# Side-chain changes in a minibinder against an actinomycete 8-oxo-dGTP diphosphatase

Target, 8-oxo-dGTP diphosphatase from Actinomycetes: MKEIHVVGAVFWREADPEADPAGTGAGKGAGREARRGAQILAAQRGPGKNMAGYWEFPGGKVEPGETPREALAREVREELLAEVEVGEFVGRGVYDYSFGRVILDAYLCRLEGQPRLTEHAQVRWLGADELMDVEWAPADLPILEELRRRLSAG

Starting binder, a helical design of 65 residues: SKEEAEALVSSLLLKLISLQKKMAEARARIAEADEAAIKELGDLQDENKRMKALYKKKYAEMMAL

Here is the predicted structure of the unmutated complex.
Amino acid sequence: MKEIHVVGAVFWREADPEADPAGTGAGKGAGREARRGAQILAAQRGPGKNMAGYWEFPGGKVEPGETPREALAREVREELLAEVEVGEFVGRGVYDYSFGRVILDAYLCRLEGQPRLTEHAQVRWLGADELMDVEWAPADLPILEELRRRLSAG
Amino acid sequence: SKEEAEALVSSLLLKLISLQKKMAEARARIAEADEAAIKELGDLQDENKRMKALYKKKYAEMMAL
């Protein structure tokens, strides 16, 4: 079976940290509940592609001669017209599609600047309670399972 | 308790992930069947066209005898 190595960017951002303007410097009690407002970026695949309409982490194939991190930076520049700081490895998803086995390696990323979509139909920032409001490409689902642990880790 | 609520929420998320995986598998099976059927129909239409042309030719040859 043909194996296709793919990288994906998990863009992580915090929701507005000032959900309670009356909060004190000593206690962040309301802040602990507000800290669960972390969001990740999901992108909807455009028409005319495999898995059109499904949601994914932005990214693409690792090309010959590229490291995974180089490929991810290139894909973000191409798909979002943005620069990225590629951080730690999040996890790996594997799924057997009819066109081959996709092996997705996902990395935490920081997005620099404002993204502009070049091929995705749309993007959404999803909070923890919204992660499953979209239908994910199957290869990306294991990454969500890994993120669940990080989002729920106290 | 808060721990019990957090465990339940985490468990439900895992179930939702599992459901989406099963939904994707089911959609793939439907698409595979549709692709195969579309190809089979096309092949049969081509054969029907060729056979019809042959039938008409041989019928005309028969009527000329």

The site on the target includes the helical residues A128, D129, E130, L131, P138, L141, L144, E145, R148 and S152, a loop from M132 to W136, and the strand residues Y54 and Y95. All structures and binding outcomes here come from computation, not experiment.

Each trial changes the binder and is compared with the working design, the best one so far. At first this is the starting binder, which the model cannot place reliably on the target.

## Trial 1: S10G

Glycine replaces S10 in the binder's first helix, where no contacts can yet be assigned. Modeling suggests that the binder's affinity stays about the same. Its placement remains uncertain, and the change is not kept.

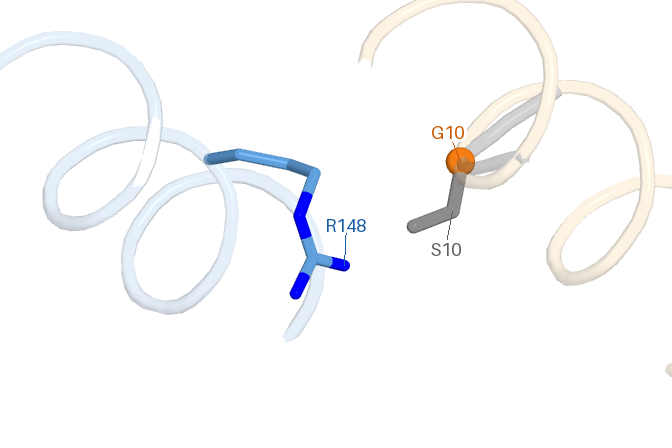
S10G near target R148, with the old side chain in gray, the new one in orange and target residues in blue. In every panel, a dashed line is a polar contact in that particular model; the discussion ignores those that don't recur across predictions.

## Trial 2: Q20D

Binder Q20, in the first helix and without known partners, becomes the shorter, acidic aspartate. With this change the predicted interaction is undermined. Neither version has a dependable placement, so contacts cannot explain the loss. Q20 stays.

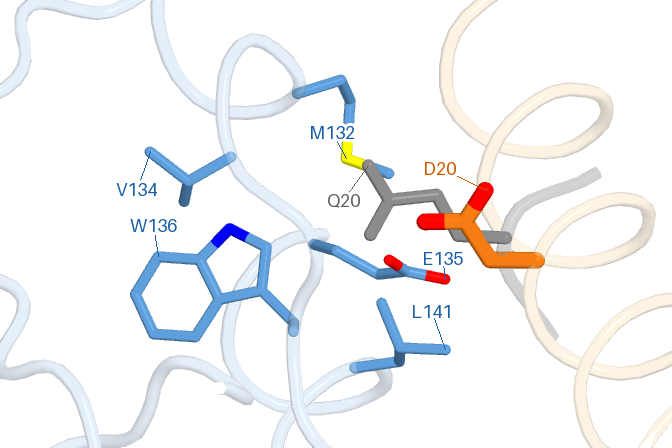
Q20D with target M132, V134, E135, W136 and L141.

## Trial 3: S10E and E25V

The binder's first helix gains an acid at position 10 and trades one for valine at position 25. Neither original residue has assignable contacts. The computed consequence is essentially unchanged binding. The binder still finds no clear position, and both changes are dropped.

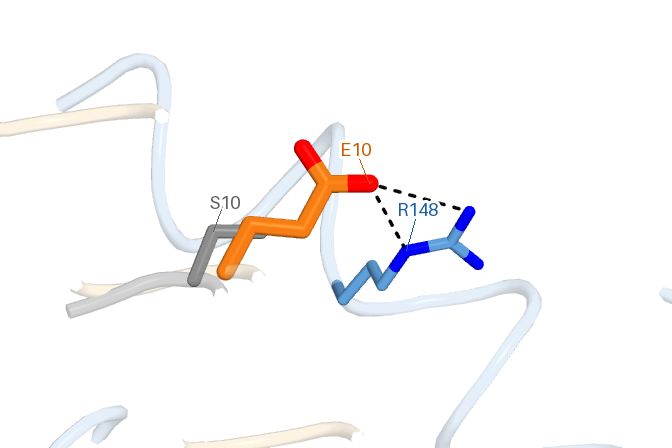
S10E near target R148.

## Trial 4: Q20R

Binder Q20, its partners still undefined, becomes the long, basic arginine. Modeling suggests that the binder loses affinity. The structure is too uncertain to show why, but both charges have now fared worse than the neutral amide, which is retained.

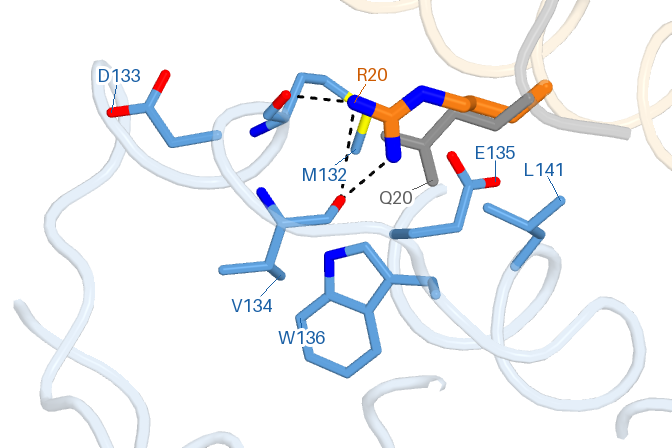
Q20R with the target stretch from L141's neighboring loop, M132 to W136, and L141 itself.

## Trial 5: L16Y and E25Q

In the binder's first helix, L16 becomes tyrosine and E25 becomes its neutral counterpart, glutamine. Neither has established contacts. The pair is predicted to undermine the interaction. No reliable placement emerges, the loss cannot be assigned to either change, and both are discarded.

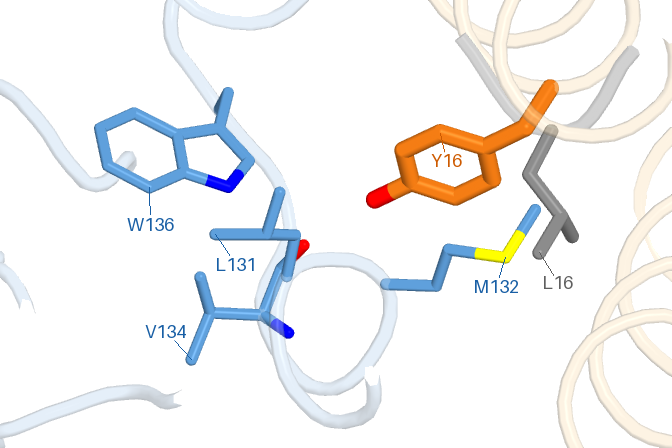
L16Y with target L131, M132, V134 and W136.

## Trial 6: L13Y and K21G

Tyrosine replaces binder L13 and glycine replaces K21, both first-helix residues without defined partners. The predicted result is binding much as before. The placement is still unresolved, and the two changes could be masking each other. Neither is kept.

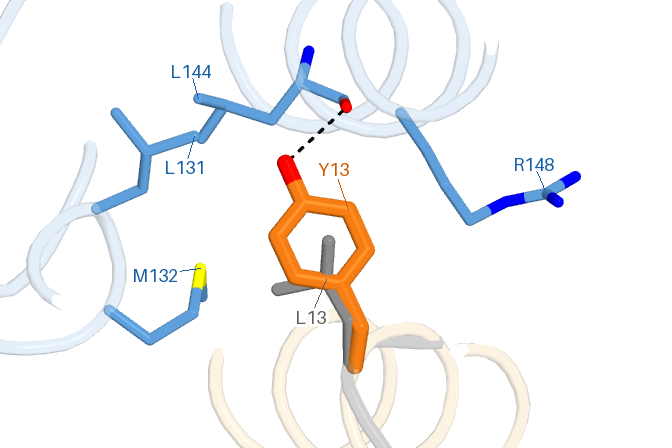
L13Y with target L131, M132, L144 and R148.

## Trial 7: L13F and M62W

Each binder helix receives an aromatic residue, phenylalanine for L13 in the first and tryptophan for M62 in the second. Neither old residue has assignable contacts. Modeling suggests that the binder gains affinity, and it now takes a defined position on the target.

F13 nestles among target L131, M132, L144, E145 and R148, while W62 rests against S152. A flat, nonpolar ring plausibly suits the patch formed by the leucines, the methionine and the hydrocarbon stems of the charged residues. F13 has the broader contacts, but neither change is tested alone, so the credit is shared. Both enter the working design.

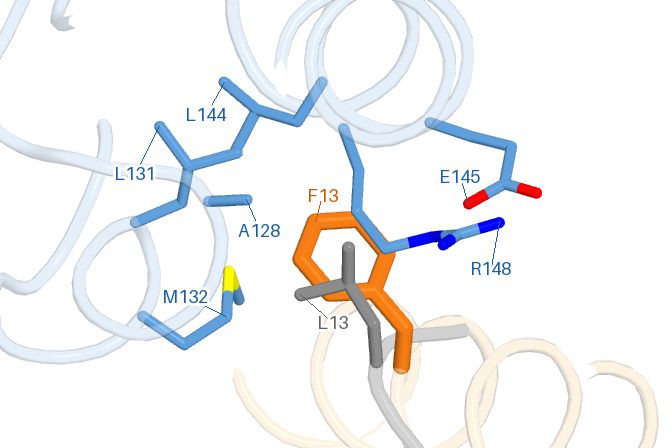
L13F with target A128, L131, M132, L144, E145 and R148.

## Trial 8: Q20L and A24I

Binder Q20 becomes leucine and A24 becomes isoleucine. Q20 lies against target M132, E135 and L141 and hydrogen-bonds to the backbone of V134 and W136. One turn along the helix, A24 touches target Y54 and P138. Together, the changes are predicted to undermine the interaction.

L20 occupies much the same place and touches W136, but cannot make the backbone hydrogen bonds. I24 keeps the alanine's partners, while binder M23 loses target E135 and binder R27 loses Y54. Leaving the loop backbone without its polar partner is a likely cost, although this trial cannot separate the changes. Neither is kept.

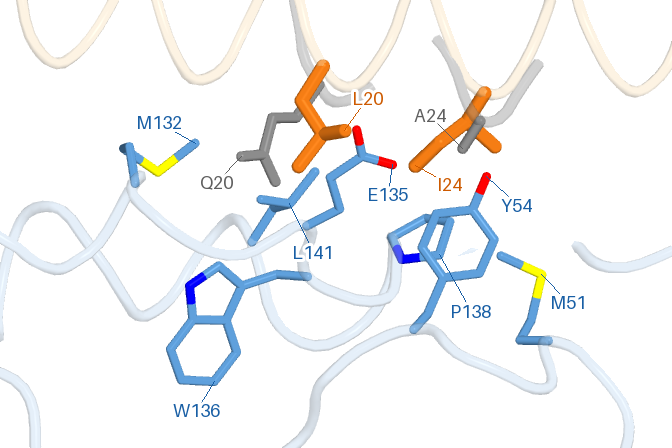
Q20L and A24I with target M51, Y54, M132, E135, W136, P138 and L141.

## Trial 9: V9D

Binder V9, early in the first helix, only grazes target R148 and is changed to aspartate. The computed consequence is weakened binding. Although an acid might be expected to pair with the arginine, the binder loses its defined placement altogether. Aspartate's poor helix propensity, or a charge next to the nonpolar patch around F13, may be responsible. V9 stays.

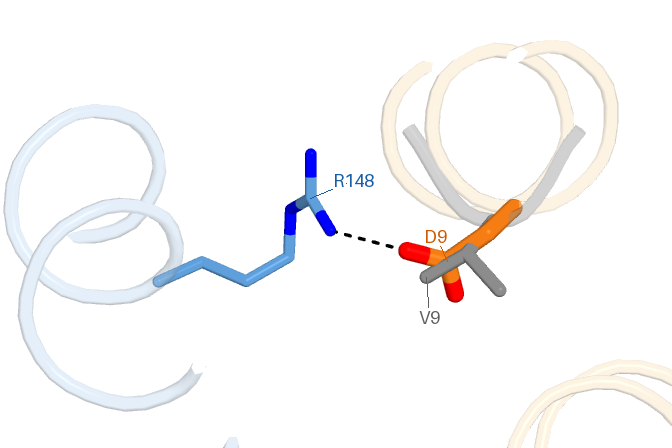
V9D near target R148.

## Trial 10: S10R

Binder S10, which hydrogen-bonds to target E145, becomes arginine. Modeling suggests that the binder retains about the same affinity. R10 lies along E145 and forms a salt bridge with it, but also comes close to the positive charge of target R148. Attraction and repulsion may roughly cancel. The working design keeps serine.

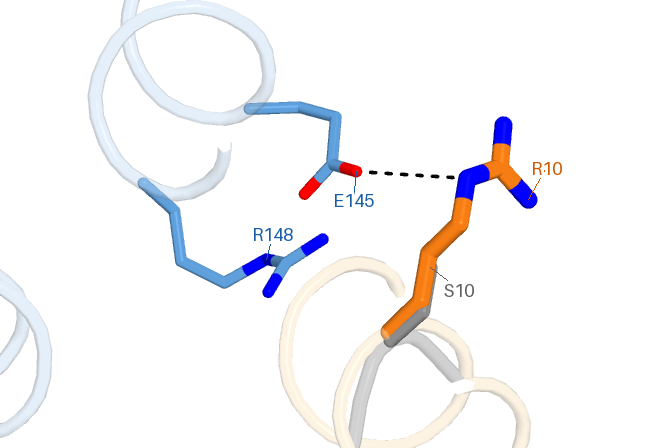
S10R with target E145 and R148.

## Trial 11: A28E

Glutamate replaces binder A28, a first-helix residue with no consistent target partner. The modeled interaction is largely undisturbed. E28 only brushes target Y95, Y97 and S98, and binder S10 shifts its hydrogen bond from E145 to R148. The new acid probably sits too far out on the rim to matter, and it is not adopted.

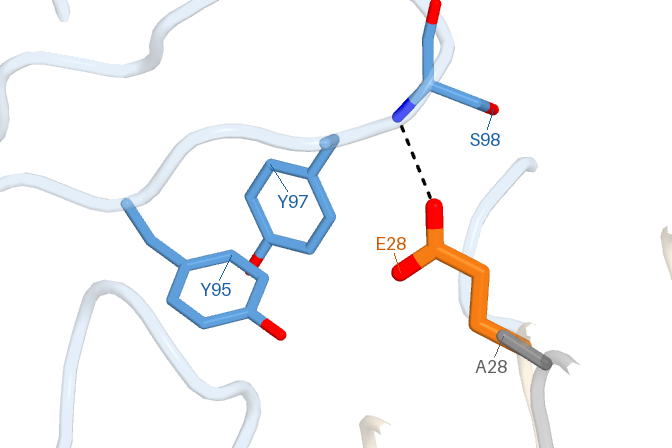
A28E with target Y95, Y97 and S98.

## Trial 12: S18I

Binder S18, also in the first helix and without lasting target contact, becomes isoleucine. The predicted result is preserved binding. I18 does not engage the target either, so its nonpolar surface presumably has nothing to bury against. Elsewhere, binder S10 switches from target E145 to R148, L14 loses E145 and I17 loses M132. The change is not kept.

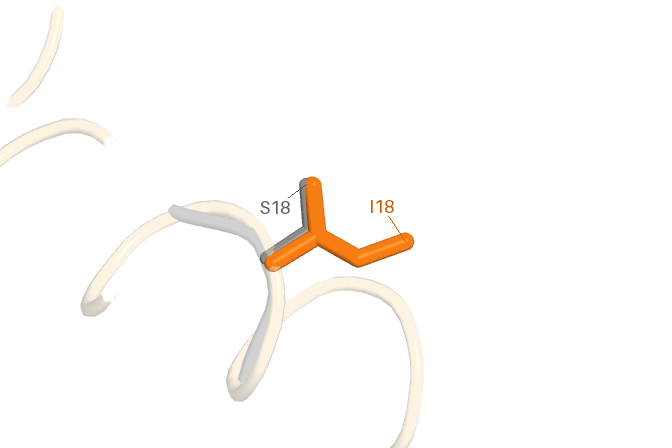
S18I, with no target residue near enough to be shown.

## Trial 13: K21L

Binder K21, which leans against target Y95 from the first helix, becomes leucine. Modeling suggests that the binder gains affinity.

L21 keeps the contact with Y95 and adds P138. Binder V9 also settles against target R148, although R27 gives up its hydrogen bond and packing with Y54. The tyrosine and proline rings form a largely nonpolar surface, which a branched hydrocarbon probably covers better than a flexible, charged lysine. K21L joins the working design.

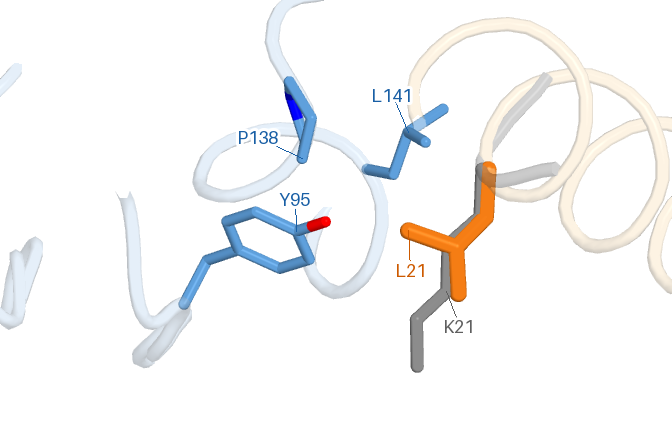
K21L with target Y95, P138 and L141.

## Trial 14: A24I

Binder A24, in contact with target Y54 and P138, becomes isoleucine, this time as a single change. The interaction is predicted to be about as strong as before.

I24 keeps both partners and reaches target M51. Binder R27 regains its hydrogen bond to Y54, while M23 loses contact with E135. This tolerance points to Q20L as the likelier cause of the loss in trial 8, though the residue at position 21 now differs. Alanine is retained.

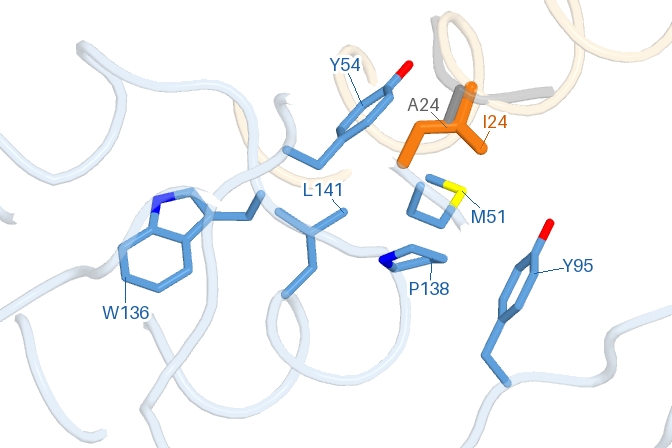
A24I with target M51, Y54, Y95, W136, P138 and L141.

## Trial 15: A24M

The same binder alanine, against target Y54 and P138, becomes methionine. The computed consequence is weakened binding.

M24 touches target M51, Y95 and P138 but not Y54. Binder L21 loses Y95, M23 loses E135 and K52 loses its packing against D133. Since isoleucine is tolerated, the difficulty is probably length more than bulk, with methionine reaching far enough to displace L21 from the tyrosine. A24 stays.

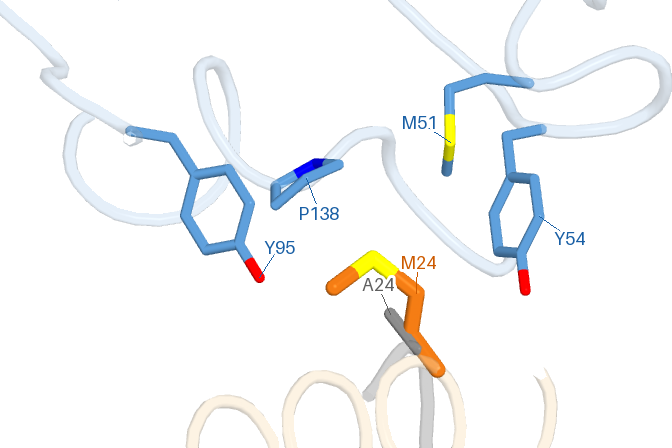
A24M with target M51, Y54, Y95 and P138.

## Trial 16: L21E

Binder L21, which covers target Y95 and P138, becomes glutamate. Modeling suggests that the binder loses affinity.

E21 leaves both rings and touches L141 instead. Binder V9 loses target R148 and A24 loses Y54, while I17 picks up L144 and R27 returns to Y54. Leucine has now outperformed both lysine and glutamate, suggesting that this surface prefers a nonpolar partner to either charge. L21 is retained.

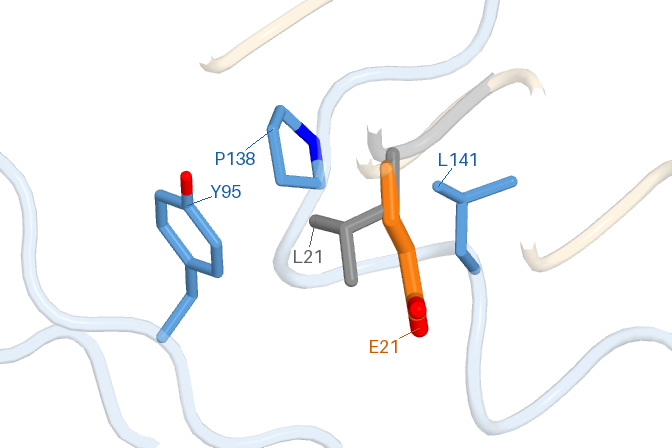
L21E with target Y95, P138 and L141.

## Trial 17: N48F

Phenylalanine replaces N48, a residue of the binder's second helix that makes no regular contact with the target. With this change the predicted interaction is greatly reinforced.

F48 lies against target M132. Binder K52 also moves onto M132 and exchanges its packing against D133 for a salt bridge, and E25 gains a hydrogen bond to Y95. Meanwhile binder I17 loses M132 and M23 loses its packing against E135. Aromatic rings pair well with methionine, and F48 probably helps enclose M132 between the binder's helices, where asparagine does not reach it. N48F is carried forward.

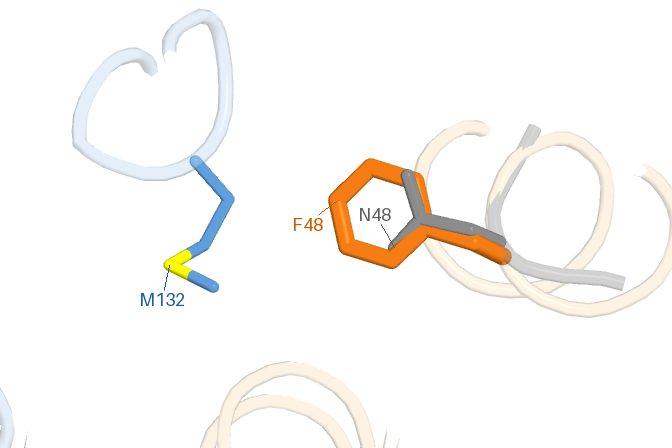
N48F with target M132.

## Trial 18: M23R

Binder M23, in the first helix and only marginally in contact with target E135, becomes arginine. The predicted result is severely weakened binding.

R23 forms a salt bridge with E135, while binder K56 loses its hydrogen bond to the backbone of target D129. These contacts do not account for so large a loss. Binder R27 already pairs with E135, so a second arginine may be redundant or disruptive. M23 stays.

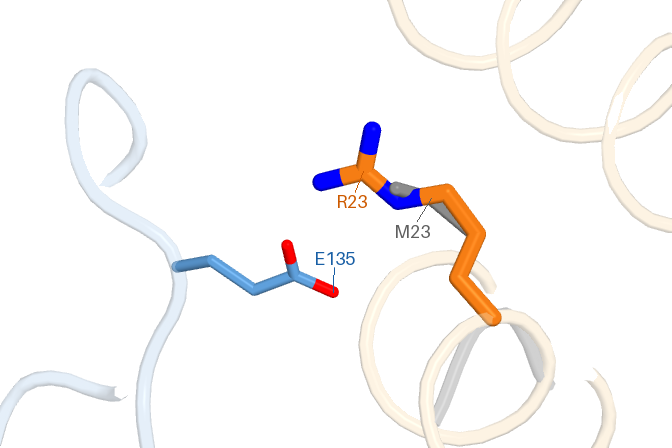
M23R with target E135.

## The resulting design

The best design overall comes from trial 17 and carries L13F, K21L, N48F and M62W. It is predicted to bind far better than the starting binder, and its interface is modeled with confidence.

Final sequence: SKEEAEALVSSLFLKLISLQLKMAEARARIAEADEAAIKELGDLQDEFKRMKALYKKKYAEWMAL

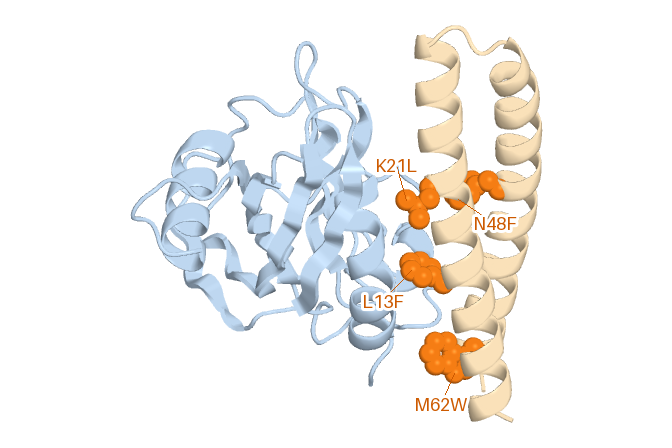
The final complex, with the target in pale blue, the binder in pale orange and the side chains that differ from the start as orange spheres.

## What the predictions favor on this target

The predictions favor nonpolar cover for target M132 and its neighbors. Binder F13, L16, Q20, F48 and K52 surround that methionine, and the aromatic ring at position 48 brings the largest gain from a single change. F13 also covers target L131 and L144, though its benefit is seen only together with W62, which rests on S152. Target Y95, P138 and L141 are best served by a nonpolar side chain such as leucine at binder position 21. Position 24, against Y54 and P138, takes alanine or isoleucine.

Polar contacts complete the modeled interface. Glutamine is favored at binder position 20, where it hydrogen-bonds to the backbone of target V134 and W136. Binder R27 pairs with target E135, and K52 and K56 with D133. Hydrogen bonds link binder S10 to E145, E25 to Y95 and Y59 to S152, and binder Y55 and K56 to the backbone of A128 and D129, respectively. Most of these are not tested individually.

The predictions disfavor charges at binder positions 20 and 21, aspartate at 9, arginine at 23 and methionine at 24. The changes tried at positions 10, 18 and 28 bring no clear benefit. A new salt bridge is not enough on its own here, and the computed gains come with nonpolar side chains that face the target.